# Minibinder mutations at the PerR interface

The target is PerR, a peroxide-responsive repressor from Eubacteriales. Its binding site combines a β-strand, a neighboring helix and the surrounding loops. All structures and binding effects described here are computed rather than measured in a laboratory.

Target sequence: MAEKRNTKQKQVIYSVIKELKCHPTAQQLHQILMERGYNIGASTVYRVLADAVDDGIIMNVFSFDKNEHFDGNPVPHYHIICTKCGRIFDSHVPYDPEIDERGRLADEDFIISSHNLEYVGICPECQNEQE

Starting minibinder, 68 residues: SAQERLERRARQPGYIRIRLKARLRGVEGSETFVLPVSEMGKFTDEVEKAAREFKAKLEAEAAAKAAQ

A model of the two together, with the target as the first chain:
């Protein structure tokens, strides 16, 4: 019974995080789930997201405040972090796997297996508020 | 125009955060760098510089491990 409940709760969390584009924290996702009428504990949301990152089912990104944010799309891609609001956006710059190759520095014993990259900028909303 | 200003600011010199995961002679590690990246060529140079620093850390760790 507990295993079936955990499986259903996990499915709901996966479904919602994969639909969202706002890159929420676990706390924000928990709030969204409650607003949608799901009765899932905060600790369950944290645990499911952490396990999903470890399993490669979703991706994480850290903002300037070191808070962990989650992206339901596990396909490698880059992000932009806004310096004014701290929100995280997908970057249009294509993922470049050759960065790993360049980092080898012509040393076959030094293997770069992966990288993550975040650009730092000011999002359109924050830029518009300056006027 | 406001759109032109937004595009210009998004392309202004700044920094990136890049996290590298690497292995050297059985020593594994992950390191995050904050690089001042302003242009494409400088981006590549800064990544290579970060990789050299990371490699040096793994070499030191491998040497310490071999010593005891």
């Amino acid at each position: 019974m507990a295993e079936k409940r955990n499986t259903k709760q996990k499915q709901v969390i996966y479904s919602v995080i994969k639909e969202l584009k706002c890159h929420p924290t676990a706390q924000q996702l928990h709030q969204i789930l409650m607003e949608r009428g799901y009765n899932i504990g905060a600790s369950t949301v944290y645990r499911v997201l952490a396990d999903a990152v470890d399993d490669g089912i979703i991706m994480n990104v850290f903002s300037f405040d070191k808070n962990e944010h989650f992206d339901g799309n596990p396909v490698p891609h880059y992000h932009i972090i806004c310096t004014k609001c701290g929100r995280i956006f997908d970057s249009h710059v294509p993922y470049d796997p050759e960065i790993d190759e360049r980092g080898r520095l012509a040393d076959e014993d030094f293997i770069i297996s992966s990288h993550n990259l975040e650009y730092v900028g000011i999002c359109p909303e924050c830029q518009n508020e300056q006027e | 125009s406001a759109q032109e200003r937004l595009e210009r600011r998004a392309r202004q010199p700044g920094y990136i955060r890049i996290r590298l995961k690497a292995r050297l002679r059985g020593v594994e590690g992950s390191e995050t760098f904050v690089l001042p990246v302003s242009e494409m060529g400088k981006f590549t140079d800064e990544v290579e510089k970060a990789a050299r620093e990371f490699k040096a850390k793994l070499e030191a760790e491998a040497a310490a491990k071999a010593a005891q």

The binder's first strand pairs through backbone hydrogen bonds with PerR residues I111 to V120, while its second helix lies against PerR I99, R102, L105 and F110. Residues belong to the binder unless marked as PerR's. Each mutant is built on and compared with the current lead, initially the starting design.

1. R19A is predicted to be deleterious. On the first strand, arginine hydrogen-bonds to PerR N116 through both backbone and side chain. Alanine cannot supply the side-chain bond, but the mutant has no reliable pose to confirm the cause.

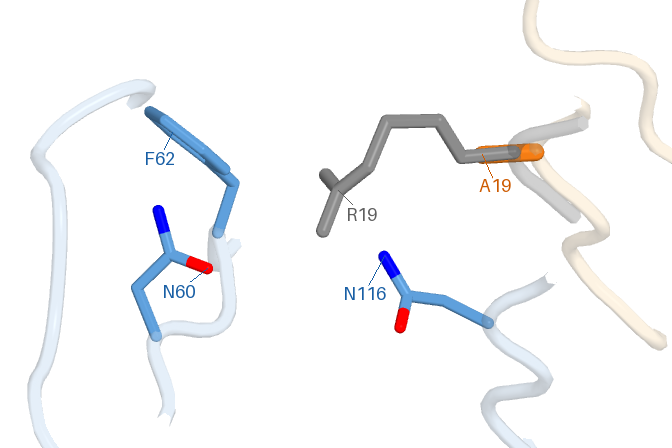
R19A near PerR F62 and N116, with the old side chain gray, the new one orange and target residues blue. Each close-up shows one of several predicted models, with close polar atoms joined by dashes; the text goes by what most predictions agree on, which may be fewer bonds.

2. K21Y outperforms the start in silico and becomes the current lead. Tyrosine keeps lysine's backbone bonds to PerR S113 and S114, and adds packing on PerR S114 and a hydrogen bond to PerR N116, which R19's side chain gives up. Farther along, G14 gains a backbone bond to PerR V120, so the benefit may be spread along the strand.

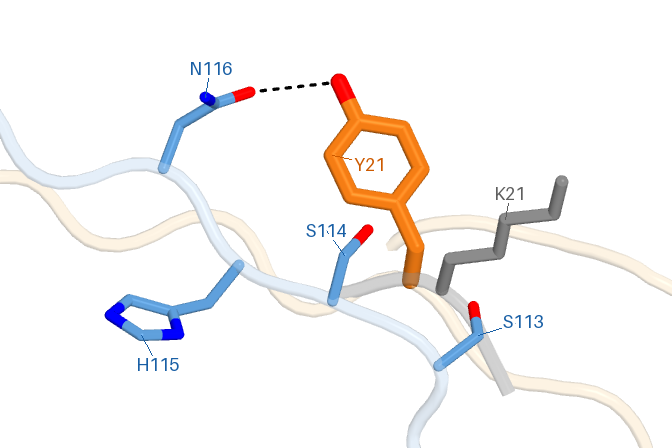
K21Y beside PerR S113, S114 and N116.

3. With R17L and Y21D together, predicted binding is much weaker. No dependable pose emerges, but leucine cannot keep arginine's salt bridge to PerR E118, and aspartate lacks the ring that rests on PerR S114. Their separate effects are unknown.

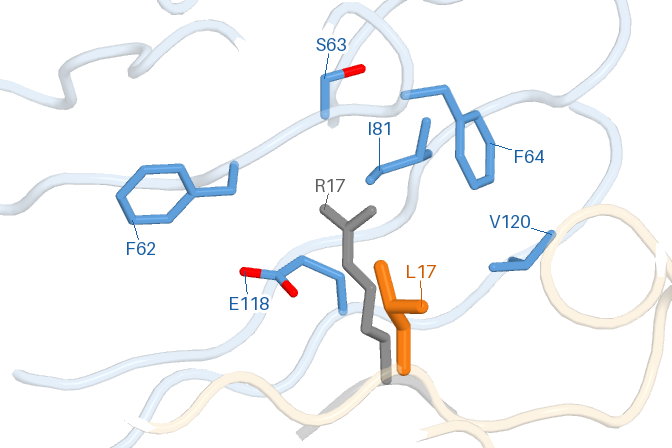
R17L near PerR F62, F64 and E118.

4. K55E is expected to be a much weaker binder. This second-helix lysine forms a salt bridge with PerR D107 and touches PerR L105 and F110. Glutamate would plausibly repel the aspartate, although the mutant's placement is uncertain.

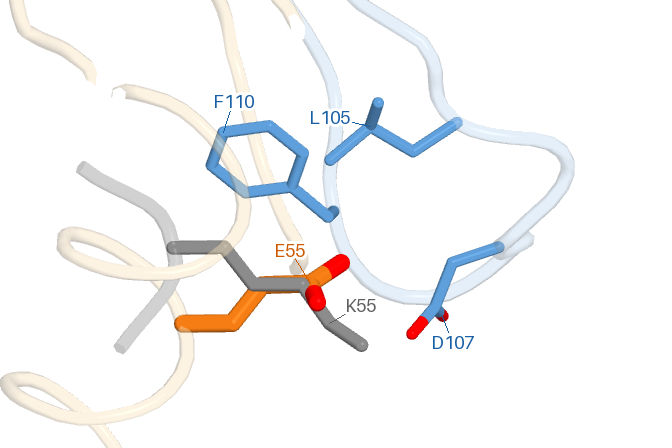
K55E laid onto the earlier design's pose, near PerR L105, D107 and F110.

5. K55R also underperforms badly in silico. Arginine retains the positive charge that pairs with PerR D107, so charge cannot explain the result, and there is no trustworthy pose to inspect.

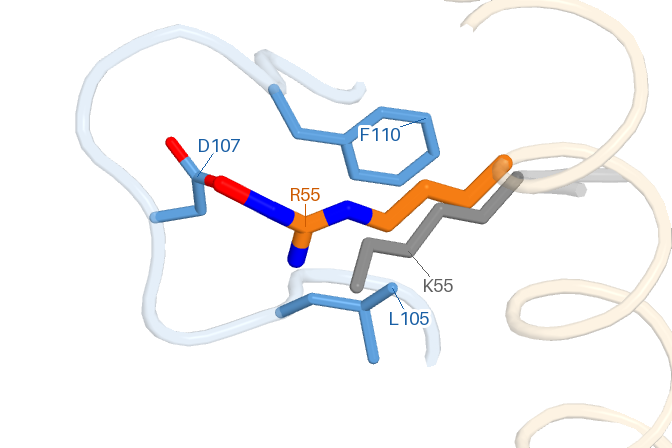
K55R beside PerR L105, D107 and F110.

6. R23I is predicted to be strongly deleterious. Arginine pairs its backbone with PerR I111 and packs against that residue. A shorter, branched side chain may fit this end of the strand poorly, though the mutant's contacts are unresolved.

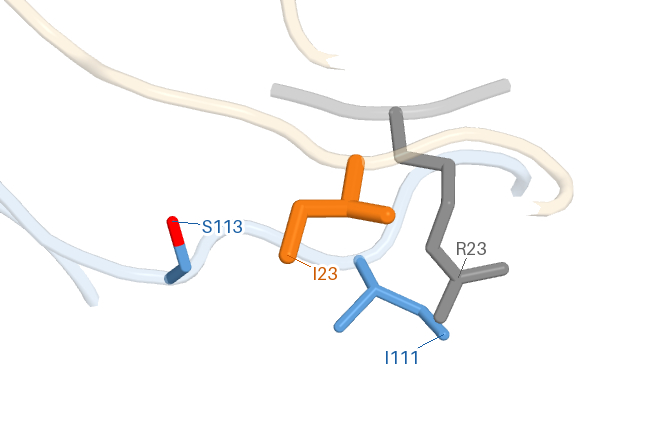
R23I near PerR I111 and S113.

7. Combining E7R and F54R makes predicted binding far weaker. On the first helix, E7 forms a salt bridge with PerR K66; on the second, F54 rests against PerR F110. Charge reversal or lost hydrophobic packing could be responsible, but the complex is too uncertain to say.

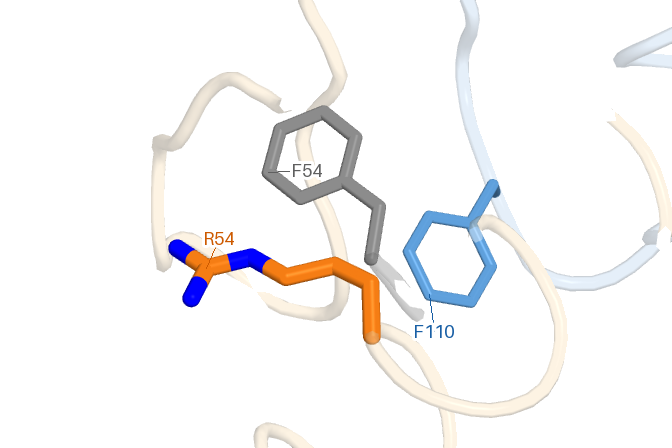
F54R beside PerR F110.

8. Y15M is predicted to be beneficial and joins K21Y in the current lead. Both residues make the same backbone bond to PerR V120 near the start of the strand, and elsewhere V47 loses contact with PerR R102. These contacts do not explain the gain.

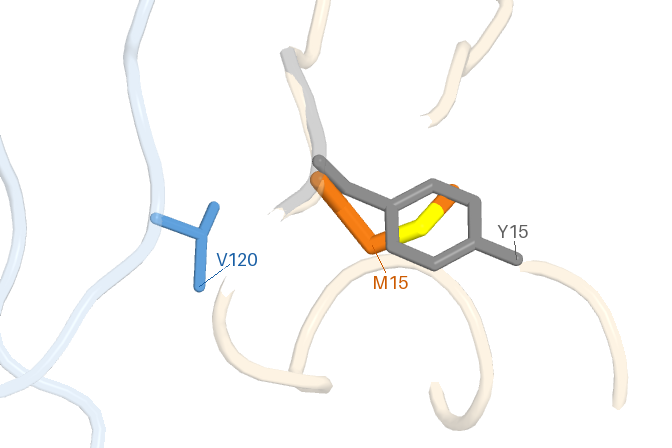
Y15M next to PerR V120.

9. I16L underperforms by a wide margin in silico. Isoleucine reaches both PerR L117 and Y119 from the first strand, whereas leucine keeps only the tyrosine contact. R23 also stops packing against PerR I111. Isoleucine's β-branched shape, generally favorable in strands, probably suits this spot better.

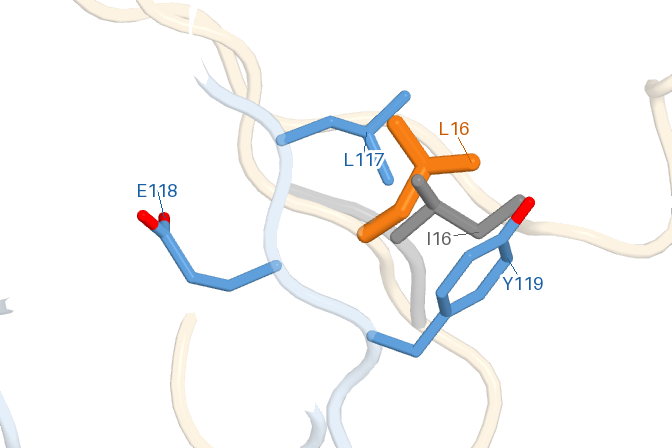
I16L near PerR L117, E118 and Y119.

10. For R19Y, predicted binding is much weaker. In the current lead, arginine's only steady contact is its backbone pairing with PerR N116. A bulky ring might disturb that pairing, but the mutant cannot be placed reliably.

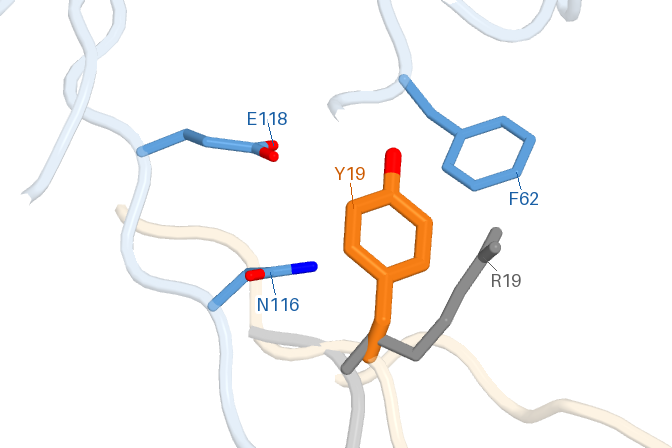
R19Y near PerR F62, N116 and E118.

11. F54M is predicted to be neutral and is not kept. Methionine packs against PerR F110 as phenylalanine does, suggesting that a flexible hydrophobic chain can replace the ring. Added contacts from V47 to PerR R102 and from A51 to PerR F110 bring no clear advantage.

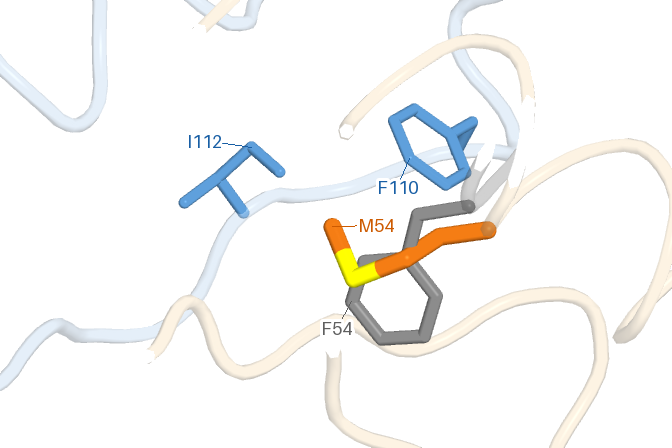
F54M beside PerR F110 and I112.

12. The A10S and E59H double mutant is expected to be a weaker binder. Position 10, on the first helix, only grazes PerR F64 and V120 either way. Histidine removes a negative charge near PerR D107, but A51 loses contact with PerR G103 and L105, and R52 with PerR L105. That lost packing may outweigh any electrostatic relief.

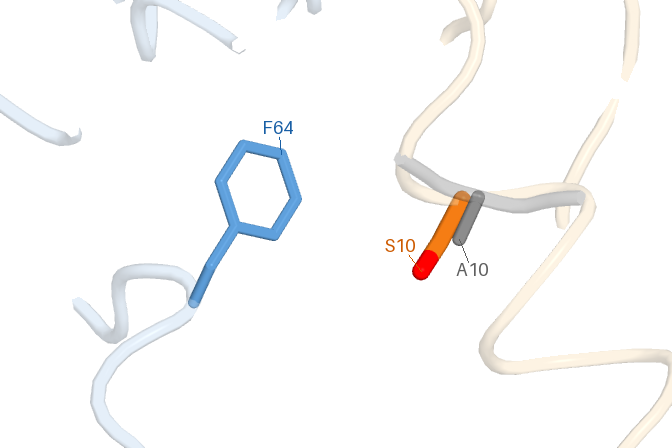
A10S near PerR F64.

13. F43L with T44Y outperforms the current lead in silico, and both are carried forward. On the second helix, leucine preserves phenylalanine's contact with PerR I99. Where threonine touches only PerR R102, tyrosine also reaches PerR D96 and E98, hydrogen-bonding to the aspartate. E48 gains a salt bridge to PerR R102 as well. The broader contact is a plausible cause, though neither mutation is tested alone.

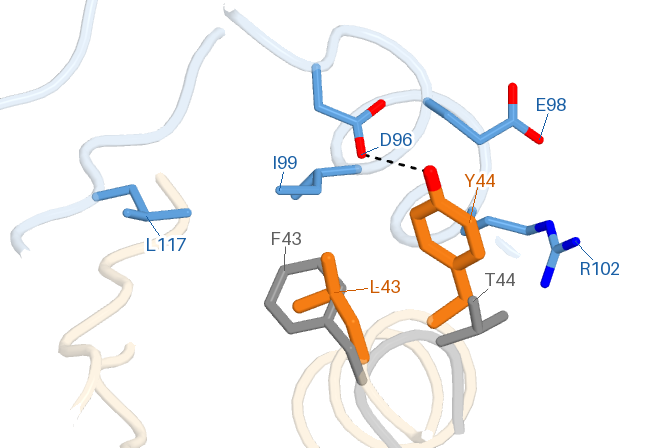
T44Y and F43L near PerR D96, E98, I99 and R102.

14. Y21K leaves predicted binding about the same, so tyrosine stays. Lysine retains the backbone bonds but loses the packing on PerR S114 and the hydrogen bond to PerR N116. R19 regains its own bond to that asparagine, perhaps compensating. Tyrosine's earlier advantage seems to depend on the surrounding sequence.

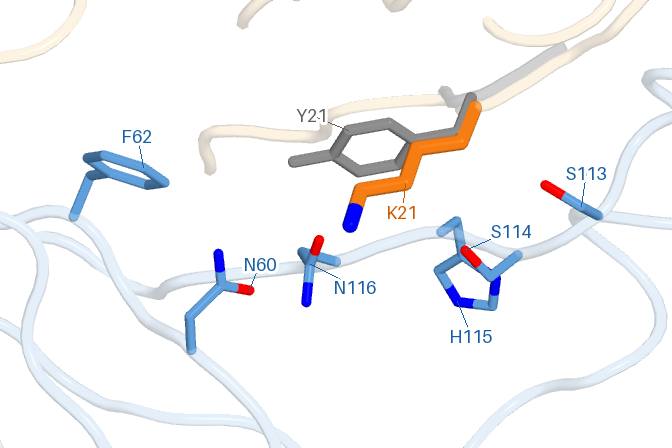
Y21K beside PerR S113, S114 and N116.

15. E61K is predicted to be neutral and is set aside. Neither side chain makes a lasting contact with PerR from this second-helix position, which probably explains why reversing the charge matters little.

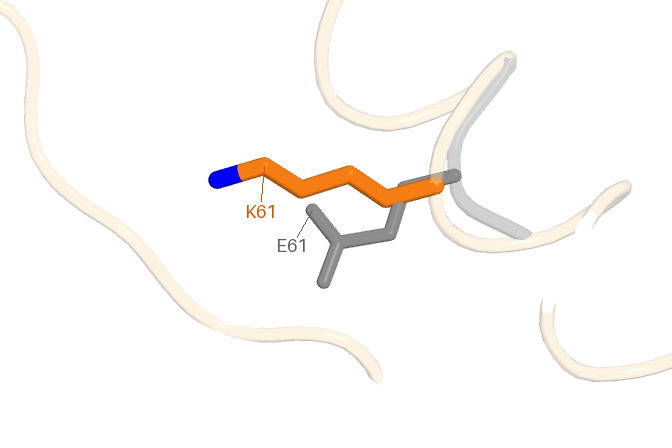
E61K, with no PerR residue close enough to be drawn.

16. L20I plus E48V matches the current lead in silico, and neither is retained. Strand position 20 only brushes PerR in both forms. Valine still touches PerR R102 but gives up glutamate's salt bridge and its packing on PerR L105, so that bridge appears dispensable in this combination.

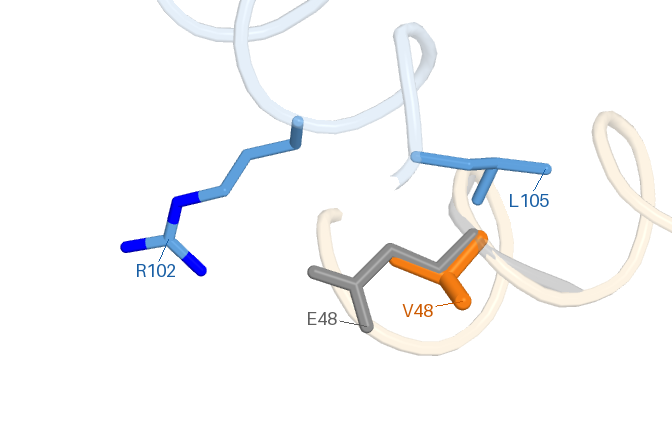
E48V beside PerR R102 and L105.

17. K55R, now made alongside Y15M, F43L and T44Y, is predicted to be neutral, and lysine stays. Arginine preserves the salt bridge to PerR D107 and the packing on PerR F110. The contrast with mutant 5 suggests that a verdict on one mutation need not transfer between backgrounds.

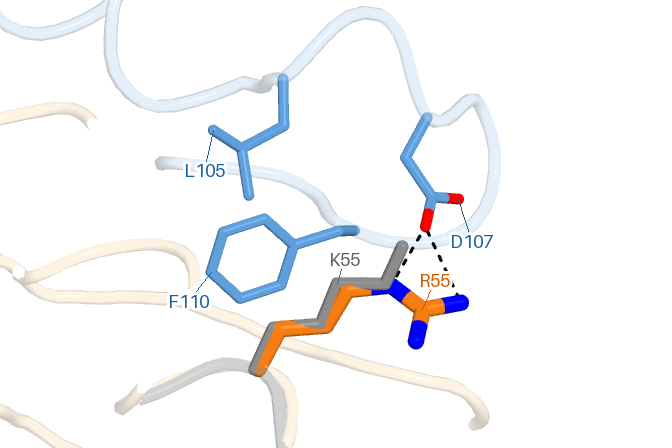
K55R near PerR L105, D107 and F110.

18. P13N with F54D is expected to be a far weaker binder. Asparagine loses the loop proline's contacts with PerR T83 and I122, while aspartate scarcely reaches PerR F110, phenylalanine's packing partner. The binder shifts, and G14's backbone bond to PerR V120 disappears. Either mutation, or both, could drive the loss.

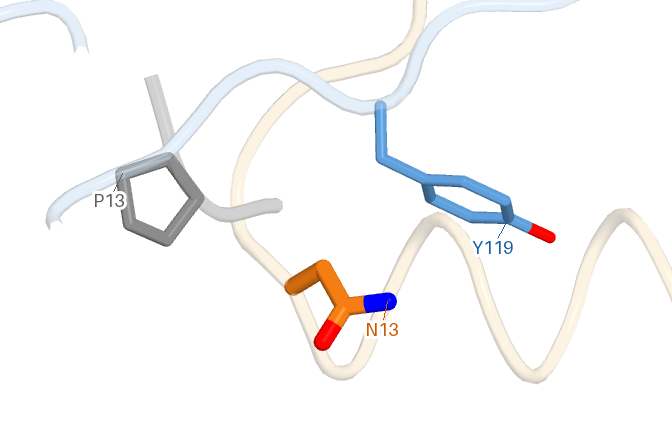
P13N near PerR Y119, with the old binder laid onto the new pose.

19. With R17V, predicted binding is essentially unchanged, and arginine is kept. Valine maintains backbone pairing with PerR E118 but loses the salt bridge to it and the hydrogen bond to PerR F62's backbone. Its preference for strands may compensate, and the result cautions against blaming mutant 3 on the missing salt bridge alone.

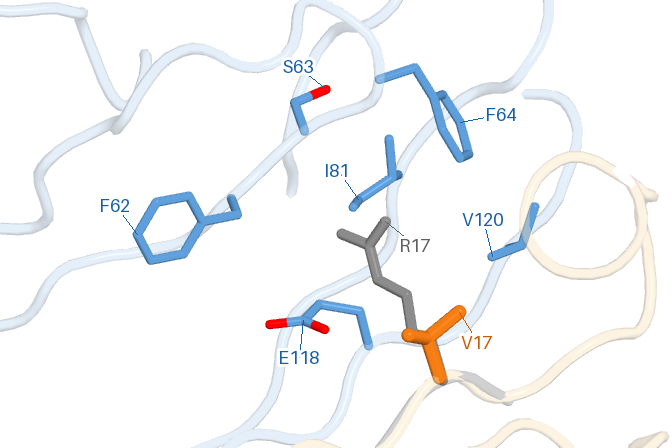
R17V near PerR F62, F64 and E118.

The best design overall is mutant 13, which carries Y15M, K21Y, F43L and T44Y. Its predicted binding is much stronger than the start's, and its interface is modelled with confidence.

Final sequence: SAQERLERRARQPGMIRIRLYARLRGVEGSETFVLPVSEMGKLYDEVEKAAREFKAKLEAEAAAKAAQ

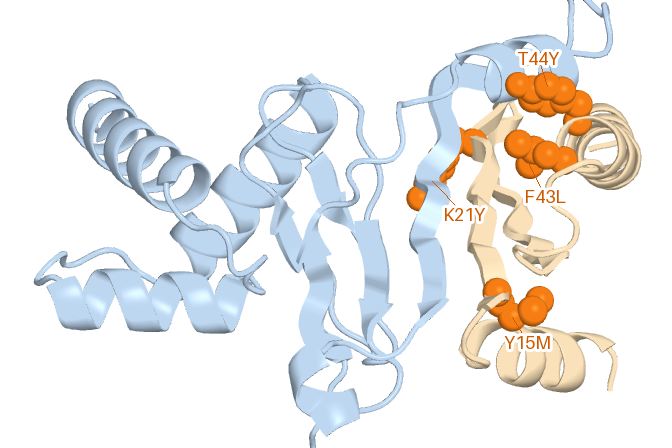
The final complex, with PerR pale blue, the binder pale orange and side chains that differ from the start as orange spheres.

The predictions favor a binder strand, running from G14 to R23, whose backbone pairs with PerR from V120 to I111. Along it they prefer methionine to tyrosine at 15, isoleucine to leucine at 16, and arginine to the alternatives tried at 19 and 23. Position 17 accepts arginine or valine, and position 21 accepts tyrosine or, in the final background, lysine.

On the second helix, they favor hydrophobic L43 against PerR I99 together with aromatic, hydrogen-bonding Y44 toward PerR D96, while A51 and R52 cover PerR L105. Position 54 suits phenylalanine or methionine against PerR F110, and position 55 suits a positive charge facing PerR D107, most consistently lysine. They argue against glutamate at 55 and, on the evidence of double mutants only, against a charge at 54, aspartate at 21 or loss of the proline at 13.